The binder, an antibody Fv, covers a tyrosine-rich patch of strands and an adjoining loop on a bacterial gliding motility-associated C-terminal domain-containing protein. All structures and binding effects here are computed predictions, not measurements.

Target: MKVYKGPDIFVPNAFTPNNDGRNDVLKAIPVGIKVFKYFVIYNRYGEKIFHSTNPSQGWNGNLNGRLQPNGVFVWYAEGEDVNGKLITRKGTVLLLQ

Starting design: VH: DVQLQESGPSLVKPSQTLSLTCSVTGDSVEIGFWSWIRKFPGNRLEYMGYVFSEEDIYYNPSLKSRISITRDTSKNQYYLDLNSVTTEDTATYYCANNGLKYWGQGTLVTVSA VL: DIVLTQSPATLSVTPGNSVSLSCRASQSISEDLHWYQQKSHESPRLLIKAASTLLSGIPSRFSGSGSGTDFTLSINSVETEDFGMYFCQQAREYPWTFGGGTKLEIK

Predicted starting complex, target first:
Amino acid sequence: MKVYKGPDIFVPNAFTPNNDGRNDVLKAIPVGIKVFKYFVIYNRYGEKIFHSTNPSQGWNGNLNGRLQPNGVFVWYAEGEDVNGKLITRKGTVLLLQ
Amino acid sequence: DVQLQESGPSLVKPSQTLSLTCSVTGDSVEIGFWSWIRKFPGNRLEYMGYVFSEEDIYYNPSLKSRISITRDTSKNQYYLDLNSVTTEDTATYYCANNGLKYWGQGTLVTVSA
Amino acid sequence: DIVLTQSPATLSVTPGNSVSLSCRASQSISEDLHWYQQKSHESPRLLIKAASTLLSGIPSRFSGSGSGTDFTLSINSVETEDFGMYFCQQAREYPWTFGGGTKLEIK
């Protein structure tokens, strides 16, 4: 039984999009979120490289067919809980090849 | 396709506040790094700062006591306020986004008595 | 702040010839350098990001190279639409800073 700590959105802090079947896709994991609004990822220059409104969709490390360089990326995610309160999260993720 | 357009007064007197608006179409200011840059006479460019949210704002330290960058998501606009201007603030002001890939056309603001 | 020094300040070239523009950083910025073109009465146009990555829609005659402190923008077989100002910009640390520019003009 998981301990419920209120509505939240989780994102792993690293992933390895090397096509080995493990940690190849970075997803936002909503908990207690009624309306998932977005999951977005930016590179260190502020360029948006991934955007989704579907929590089942994740980032495979590519932009326009090109795997992005190893390094740190910034993500933002937002959703609404059952009461319509906005839950906004941000963090970093390490891309490893 | 993302478009940005600056608007505001072209002439401001010394000691006043310079206020500019960037109107955005093709994307939402709710998400993203929404920046201001200025270009002085003589081709010197200065990065002024960005707003992402009320809690994620950057100001160039050279301007930190004078600058405010805010947004209004209902109008899909973001704003520059620069306080206590002098003639040295005369410049063309640009709004920009997406790692400075998308720029407005620029607006010349002259600070003169 | 990181200072970017561009040279030469003005470069005169006959169309069809090739040129190289220099940008030097006051400290290492790894590959975190961008190149912009600005023509008269226009806003800056991003040409190259991260020292060498050509943006979509930019002609292949443009290329960038370098890392650390020394960077070069090259234009092979300059065309008449290439004349204007060129700026480098570092994106290693805030505040982002720009070089003073190189004016590319017809000889």

Numbering runs sequentially along each chain. Binder residues are marked VH or VL, and unmarked residues belong to the target. The parent is the best design so far.

## Design 1: VH G99N

Problem: Is VH G99N predicted to be deleterious to binding?

Solution: Yes, severely. VH G99, in CDR-H3, hydrogen-bonds backbone to backbone with G46, whereas the variant finds no reliable pose. So close an approach probably leaves little room for a side chain.

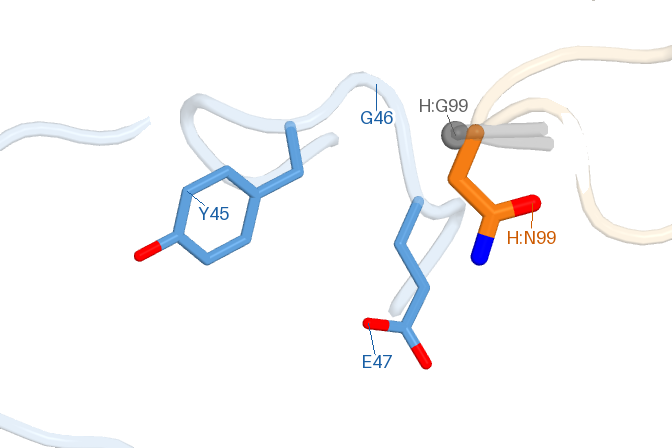
VH G99N near target Y45, G46 and E47, with the old side chain gray, the new orange and target residues blue. In every panel, a dashed line is a polar contact in that particular model; the text follows the consensus of the predictions, so the two can differ.

## Design 2: VH I31L

Problem: Would VH I31L be a step backward?

Solution: No, the prediction is more like standing still. In CDR-H1, isoleucine rests against Y38 and V40. Leucine keeps only Y38, suggesting some latitude in shape here.

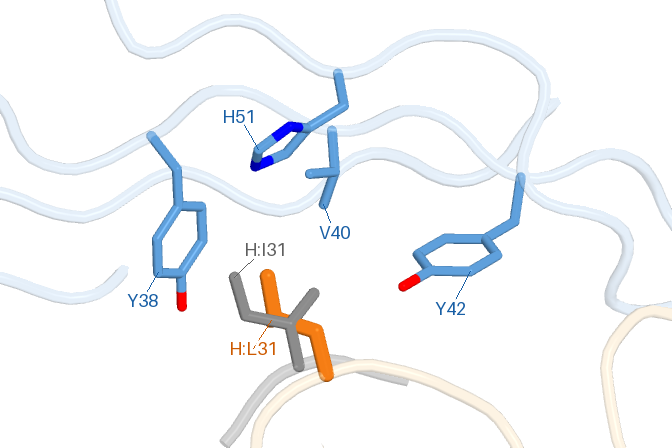
VH I31L with target Y38, V40, Y42 and H51.

## Design 3: VH F33L

Problem: If built, would VH F33L be expected to beat the parent?

Solution: Probably not; it would fall far short. This CDR-H1 phenylalanine lies against Y42, G46 and Y76. With leucine the pose becomes uncertain, perhaps because a smaller, branched side chain cannot cover the same surface.

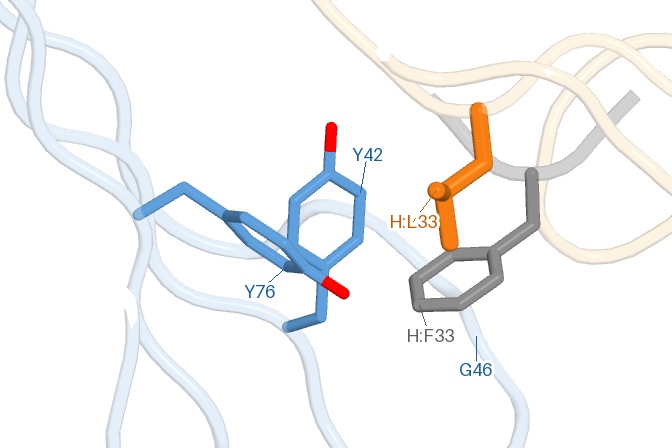
VH F33L with target Y42, G46 and Y76.

## Design 4: VH I31T

Problem: What does VH I31T do to predicted affinity?

Solution: It raises it. Threonine, branched like isoleucine, keeps the packing against Y38 and V40 and adds a hydrogen bond to Y42, while VH E30 settles against Y38. A hydroxyl plausibly suits this partly polar surface. The edit carries forward.

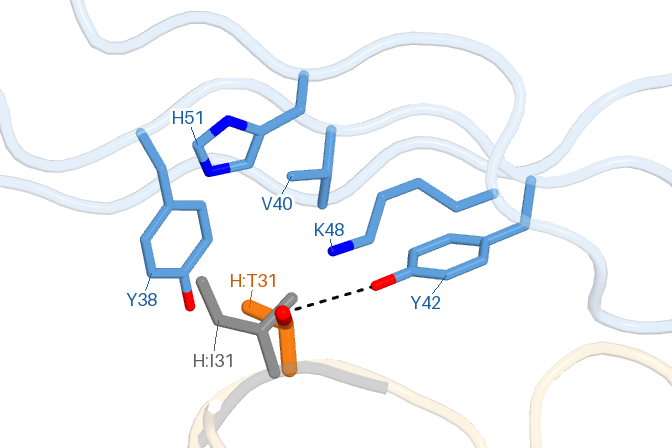
VH I31T with target Y38, V40, Y42, K48 and H51.

## Design 5: VL H34K

Problem: Does VL H34K compromise modelled binding?

Solution: Yes, badly. The CDR-L1 histidine helps cradle Y45, and lysine yields no dependable pose. A flexible, charged chain is probably a poor replacement for a ring here.

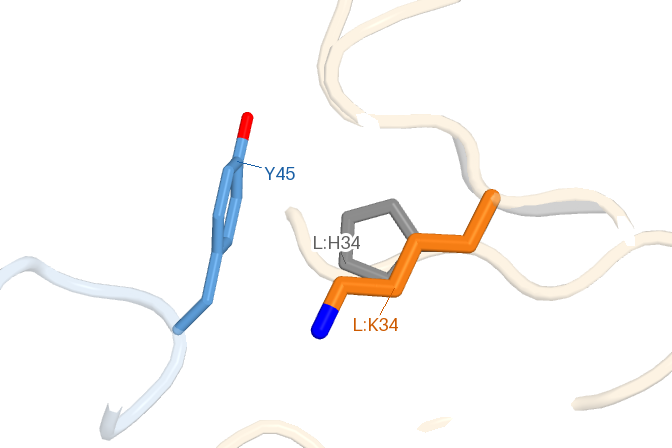
VL H34K, laid onto the parent's pose, with target Y45.

## Design 6: VH D56N

Problem: Is VH D56N a weaker or stronger partner for the target?

Solution: Much weaker, the prediction says. The CDR-H2 aspartate hydrogen-bonds to Y76 and forms a salt bridge with K90. Asparagine is similar in shape but neutral, and gives no trustworthy pose, which points to the charge.

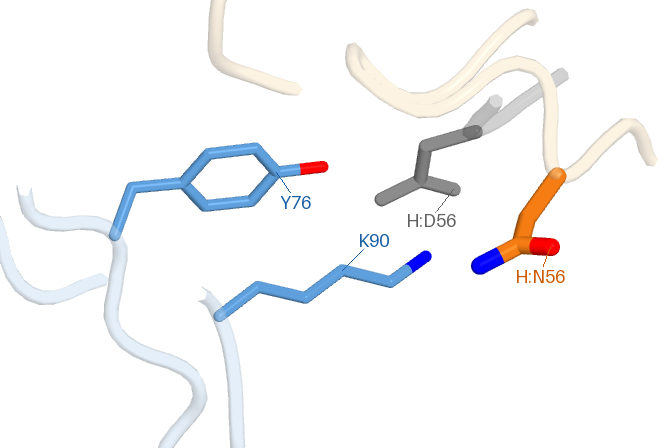
VH D56N with target Y76 and K90.

## Design 7: VH S53N

Problem: Is VH S53N expected to be deleterious?

Solution: No, it is advantageous. The CDR-H2 serine makes no lasting contact; asparagine brushes Y76 and T88, and VH D56 now also packs against Y76. A snugger loop may be responsible, though these light contacts explain little. The edit is kept.

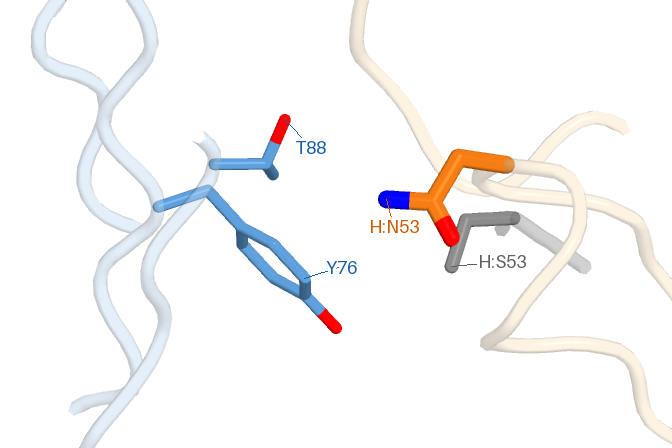
VH S53N with target Y76 and T88.

## Design 8: VH T31I

Problem: Would the reversal VH T31I be a step backward?

Solution: No, predicted binding stays about level. Isoleucine still meets Y38 and V40 but lacks the hydrogen bond to Y42. VH D27 loses its salt bridge with K48, and VH E30 leaves Y38. The contacts don't explain the tie, and threonine's advantage may depend on context. The parent retains it.

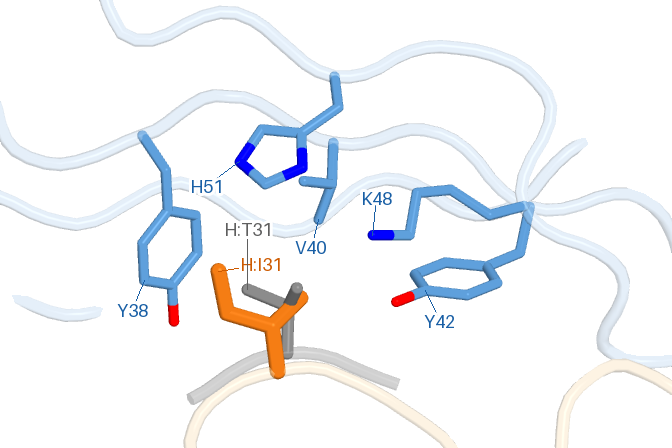
VH T31I with target Y38, V40, Y42, K48 and H51.

## Design 9: VL E31S, Y94K and W96Y

Problem: Would VL E31S, Y94K and W96Y together be expected to beat the parent?

Solution: Most likely, yes. VL position 31, in CDR-L1, grazes Y45 before and after. In CDR-L3, VL position 94 stays out of steady contact, while VL position 96 trades packing against Y45 for a light touch on R44. These contacts don't account for the gain, and no edit can be credited alone. All three carry forward.

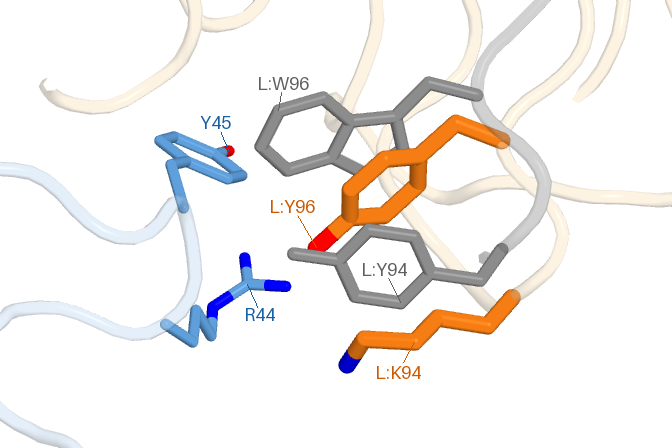
VL W96Y and Y94K with target R44 and Y45.

## Design 10: VH F33M

Problem: What does VH F33M do to computed affinity?

Solution: It lowers it sharply. Methionine reaches Y42 and Y76, with a backbone hydrogen bond to Y42, but misses G46. VH T31 rearranges its hydrogen bonds, VH G32 loses its bond to Y42, and VH N98 leaves E47. Greasiness alone seems no substitute for the flat ring.

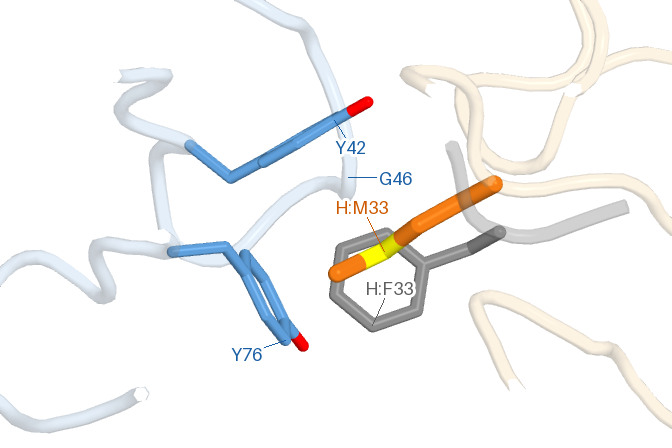
VH F33M with target Y42, G46 and Y76.

## Design 11: VH F33Y

Problem: Does VH F33Y compromise predicted binding?

Solution: Yes, though less than leucine or methionine. Tyrosine holds Y42 but loses G46 and Y76. Again VH T31 rearranges and VH G32 loses its hydrogen bond, and VH D56 stops packing against Y76. The ring probably helps, while the hydroxyl fits poorly.

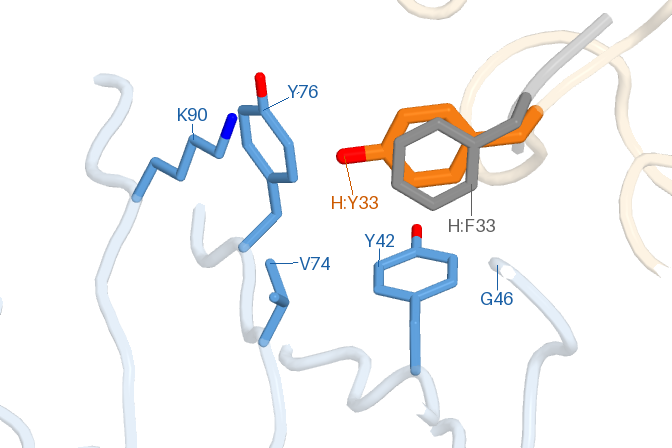
VH F33Y with target Y42, G46, V74, Y76 and K90.

## Design 12: VH F52S

Problem: Is VH F52S a weaker or stronger partner?

Solution: Far weaker, as modelled. This CDR-H2 ring presses against Y42 and Y76; serine offers only a hydrogen bond to Y76. Although VH T31 gains packing on both tyrosines, VH F33 loses Y76, VH D56 loses its hydrogen bond there, and VH E30 parts from K37. The ring seems to brace its neighbours too.

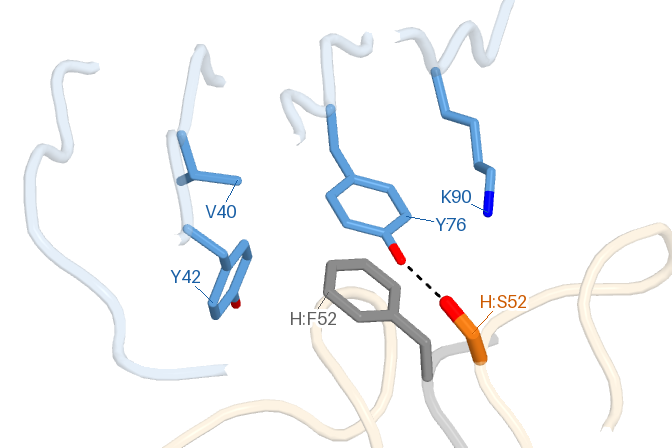
VH F52S with target V40, Y42, Y76 and K90.

## Design 13: VL D32S

Problem: Is VL D32S predicted to be deleterious?

Solution: Yes, strongly. The CDR-L1 aspartate forms a salt bridge with R44, and both hydrogen-bonds to and packs against Y45. Serine leaves the pose unresolved, presumably because it lacks the charge and reach.

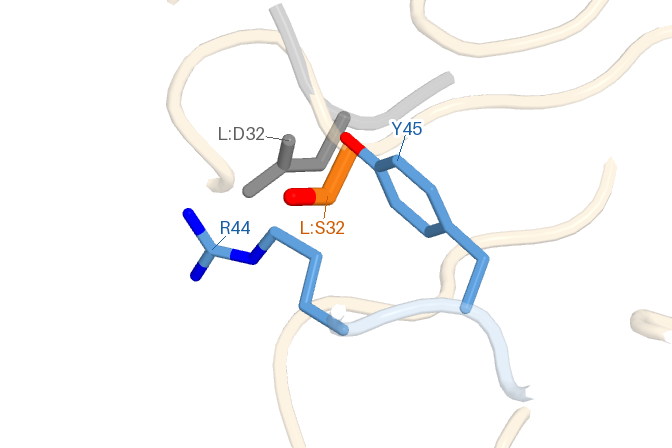
VL D32S with target R44 and Y45.

## Design 14: VL E93S

Problem: Would VL E93S be a step backward?

Solution: No, predicted binding hardly moves. Neither side chain at this CDR-L3 position steadily touches the target, so the charge appears dispensable. VH N98 loses its packing against E47 without evident cost. The parent stands.

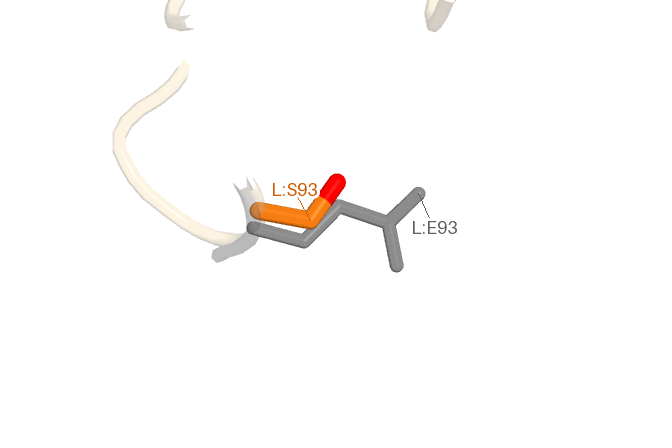
VL E93S, with no target residue close enough to draw.

## Design 15: VH G32F

Problem: If built, would VH G32F be expected to beat the parent?

Solution: Probably not; it would trail by a wide margin. The CDR-H1 glycine hydrogen-bonds to Y42 through its backbone, whereas phenylalanine leans on K48 instead. VH T31 shifts its contacts, VH F33 loses G46, and VH D56 no longer packs against Y76. The bulk likely distorts a closely fitted loop.

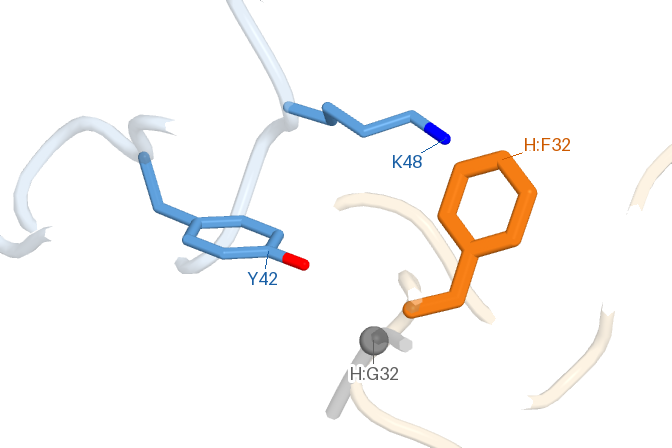
VH G32F with target Y42 and K48.

## Design 16: VH D27Y, VH N98Q and VL H34I

Problem: What do VH D27Y, VH N98Q and VL H34I together do to predicted affinity?

Solution: They lower it greatly. In CDR-H1, VH position 27 swaps its salt bridge with K48 for a hydrogen bond. In CDR-H3, VH N98 packs against E47 and bonds to the K48 backbone, but glutamine merely skims the loop. VL I34 only grazes Y45. The pose shifts, costing VH T31 its bond to Y42 and VL D32 its packing against Y45. This design alone cannot apportion blame.

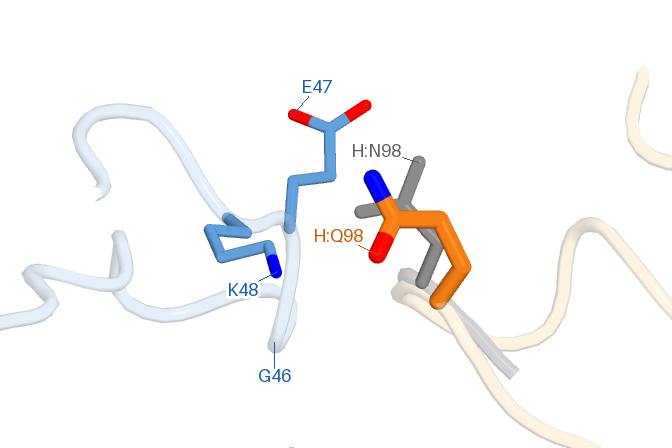
VH N98Q with target G46, E47 and K48.

## Design 17: VH N98Q

Problem: Does VH N98Q alone compromise binding?

Solution: No, predicted binding is intact. Glutamine keeps the hydrogen bond to the K48 backbone, though the E47 packing goes, as does the bond from VH G99 to G46. The previous loss therefore probably involves the other edits. The parent keeps asparagine.

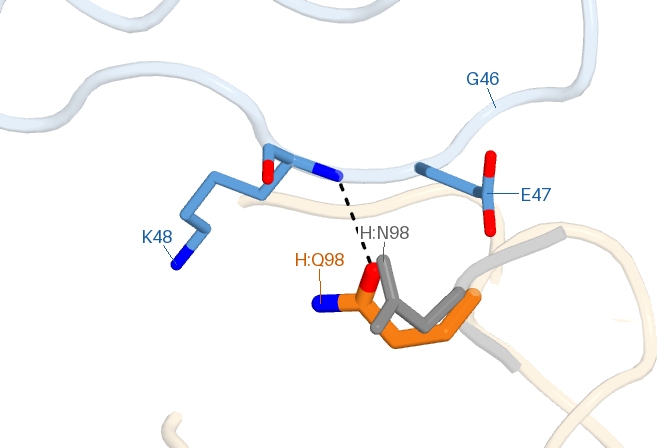
VH N98Q on its own, with target G46, E47 and K48.

## Design 18: VH N98G

Problem: Is VH N98G a weaker or stronger partner?

Solution: Weaker, by prediction. Glycine loses E47 and K48 and only brushes Y45 and G46. VH T31 rearranges, VH G32 loses its bond to Y42, and VH F33 leaves G46. Since glutamine is tolerated, an amide reaching the K48 backbone seems the useful feature.

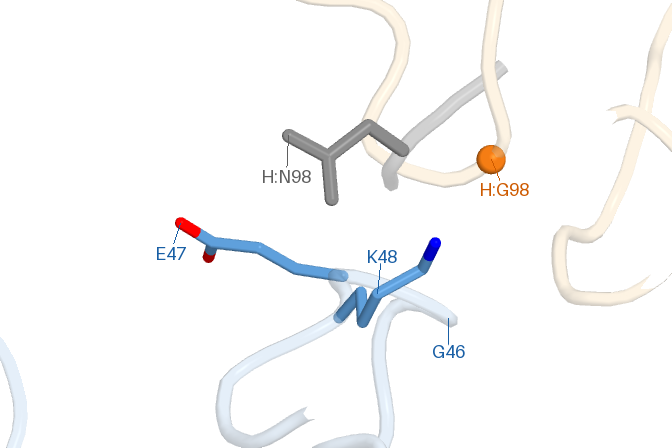
VH N98G with target G46, E47 and K48.

## What the target wants

The best design is Design 9, carrying VH I31T and S53N with VL E31S, Y94K and W96Y. It is predicted to bind far better than the start, with a confidently modelled interface.

Final design: VH: DVQLQESGPSLVKPSQTLSLTCSVTGDSVETGFWSWIRKFPGNRLEYMGYVFNEEDIYYNPSLKSRISITRDTSKNQYYLDLNSVTTEDTATYYCANNGLKYWGQGTLVTVSA VL: DIVLTQSPATLSVTPGNSVSLSCRASQSISSDLHWYQQKSHESPRLLIKAASTLLSGIPSRFSGSGSGTDFTLSINSVETEDFGMYFCQQAREKPYTFGGGTKLEIK

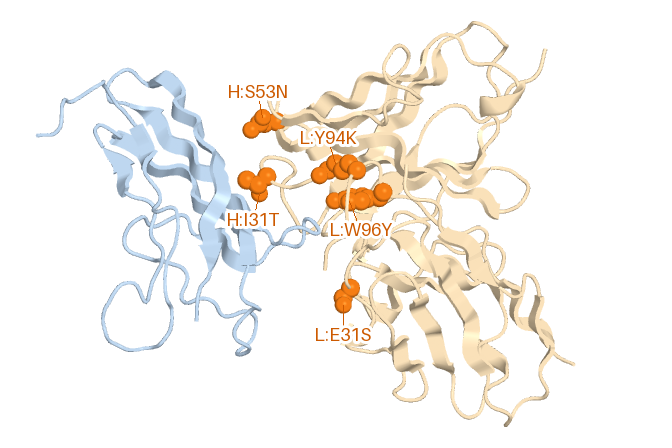
The whole final complex, with the target pale blue, the binder pale orange and side chains that differ from the start as orange spheres.

On the strands, the predictions favor phenylalanines at VH 33 and 52 against Y42 and Y76, and aspartate at VH 56 facing K90. VH 31 is more forgiving, with threonine at least matching isoleucine, and asparagine is preferred to serine at VH 53.

At the target's loop, they favor aspartate at VL 32 for R44 and Y45, histidine at VL 34 beside Y45, and an amide at VH 98 for the K48 backbone. The three VL edits are supported only as a set. Salt bridges from VH D27 to K48, VH E30 to K37 and VL K49 to E47 persist, though none is tested alone.

The predictions argue against adding side chains at the glycines VH 32 and 99, neutralizing the aspartates at VH 56 and VL 32, putting lysine at VL 34, or replacing either phenylalanine, even with tyrosine at VH 33.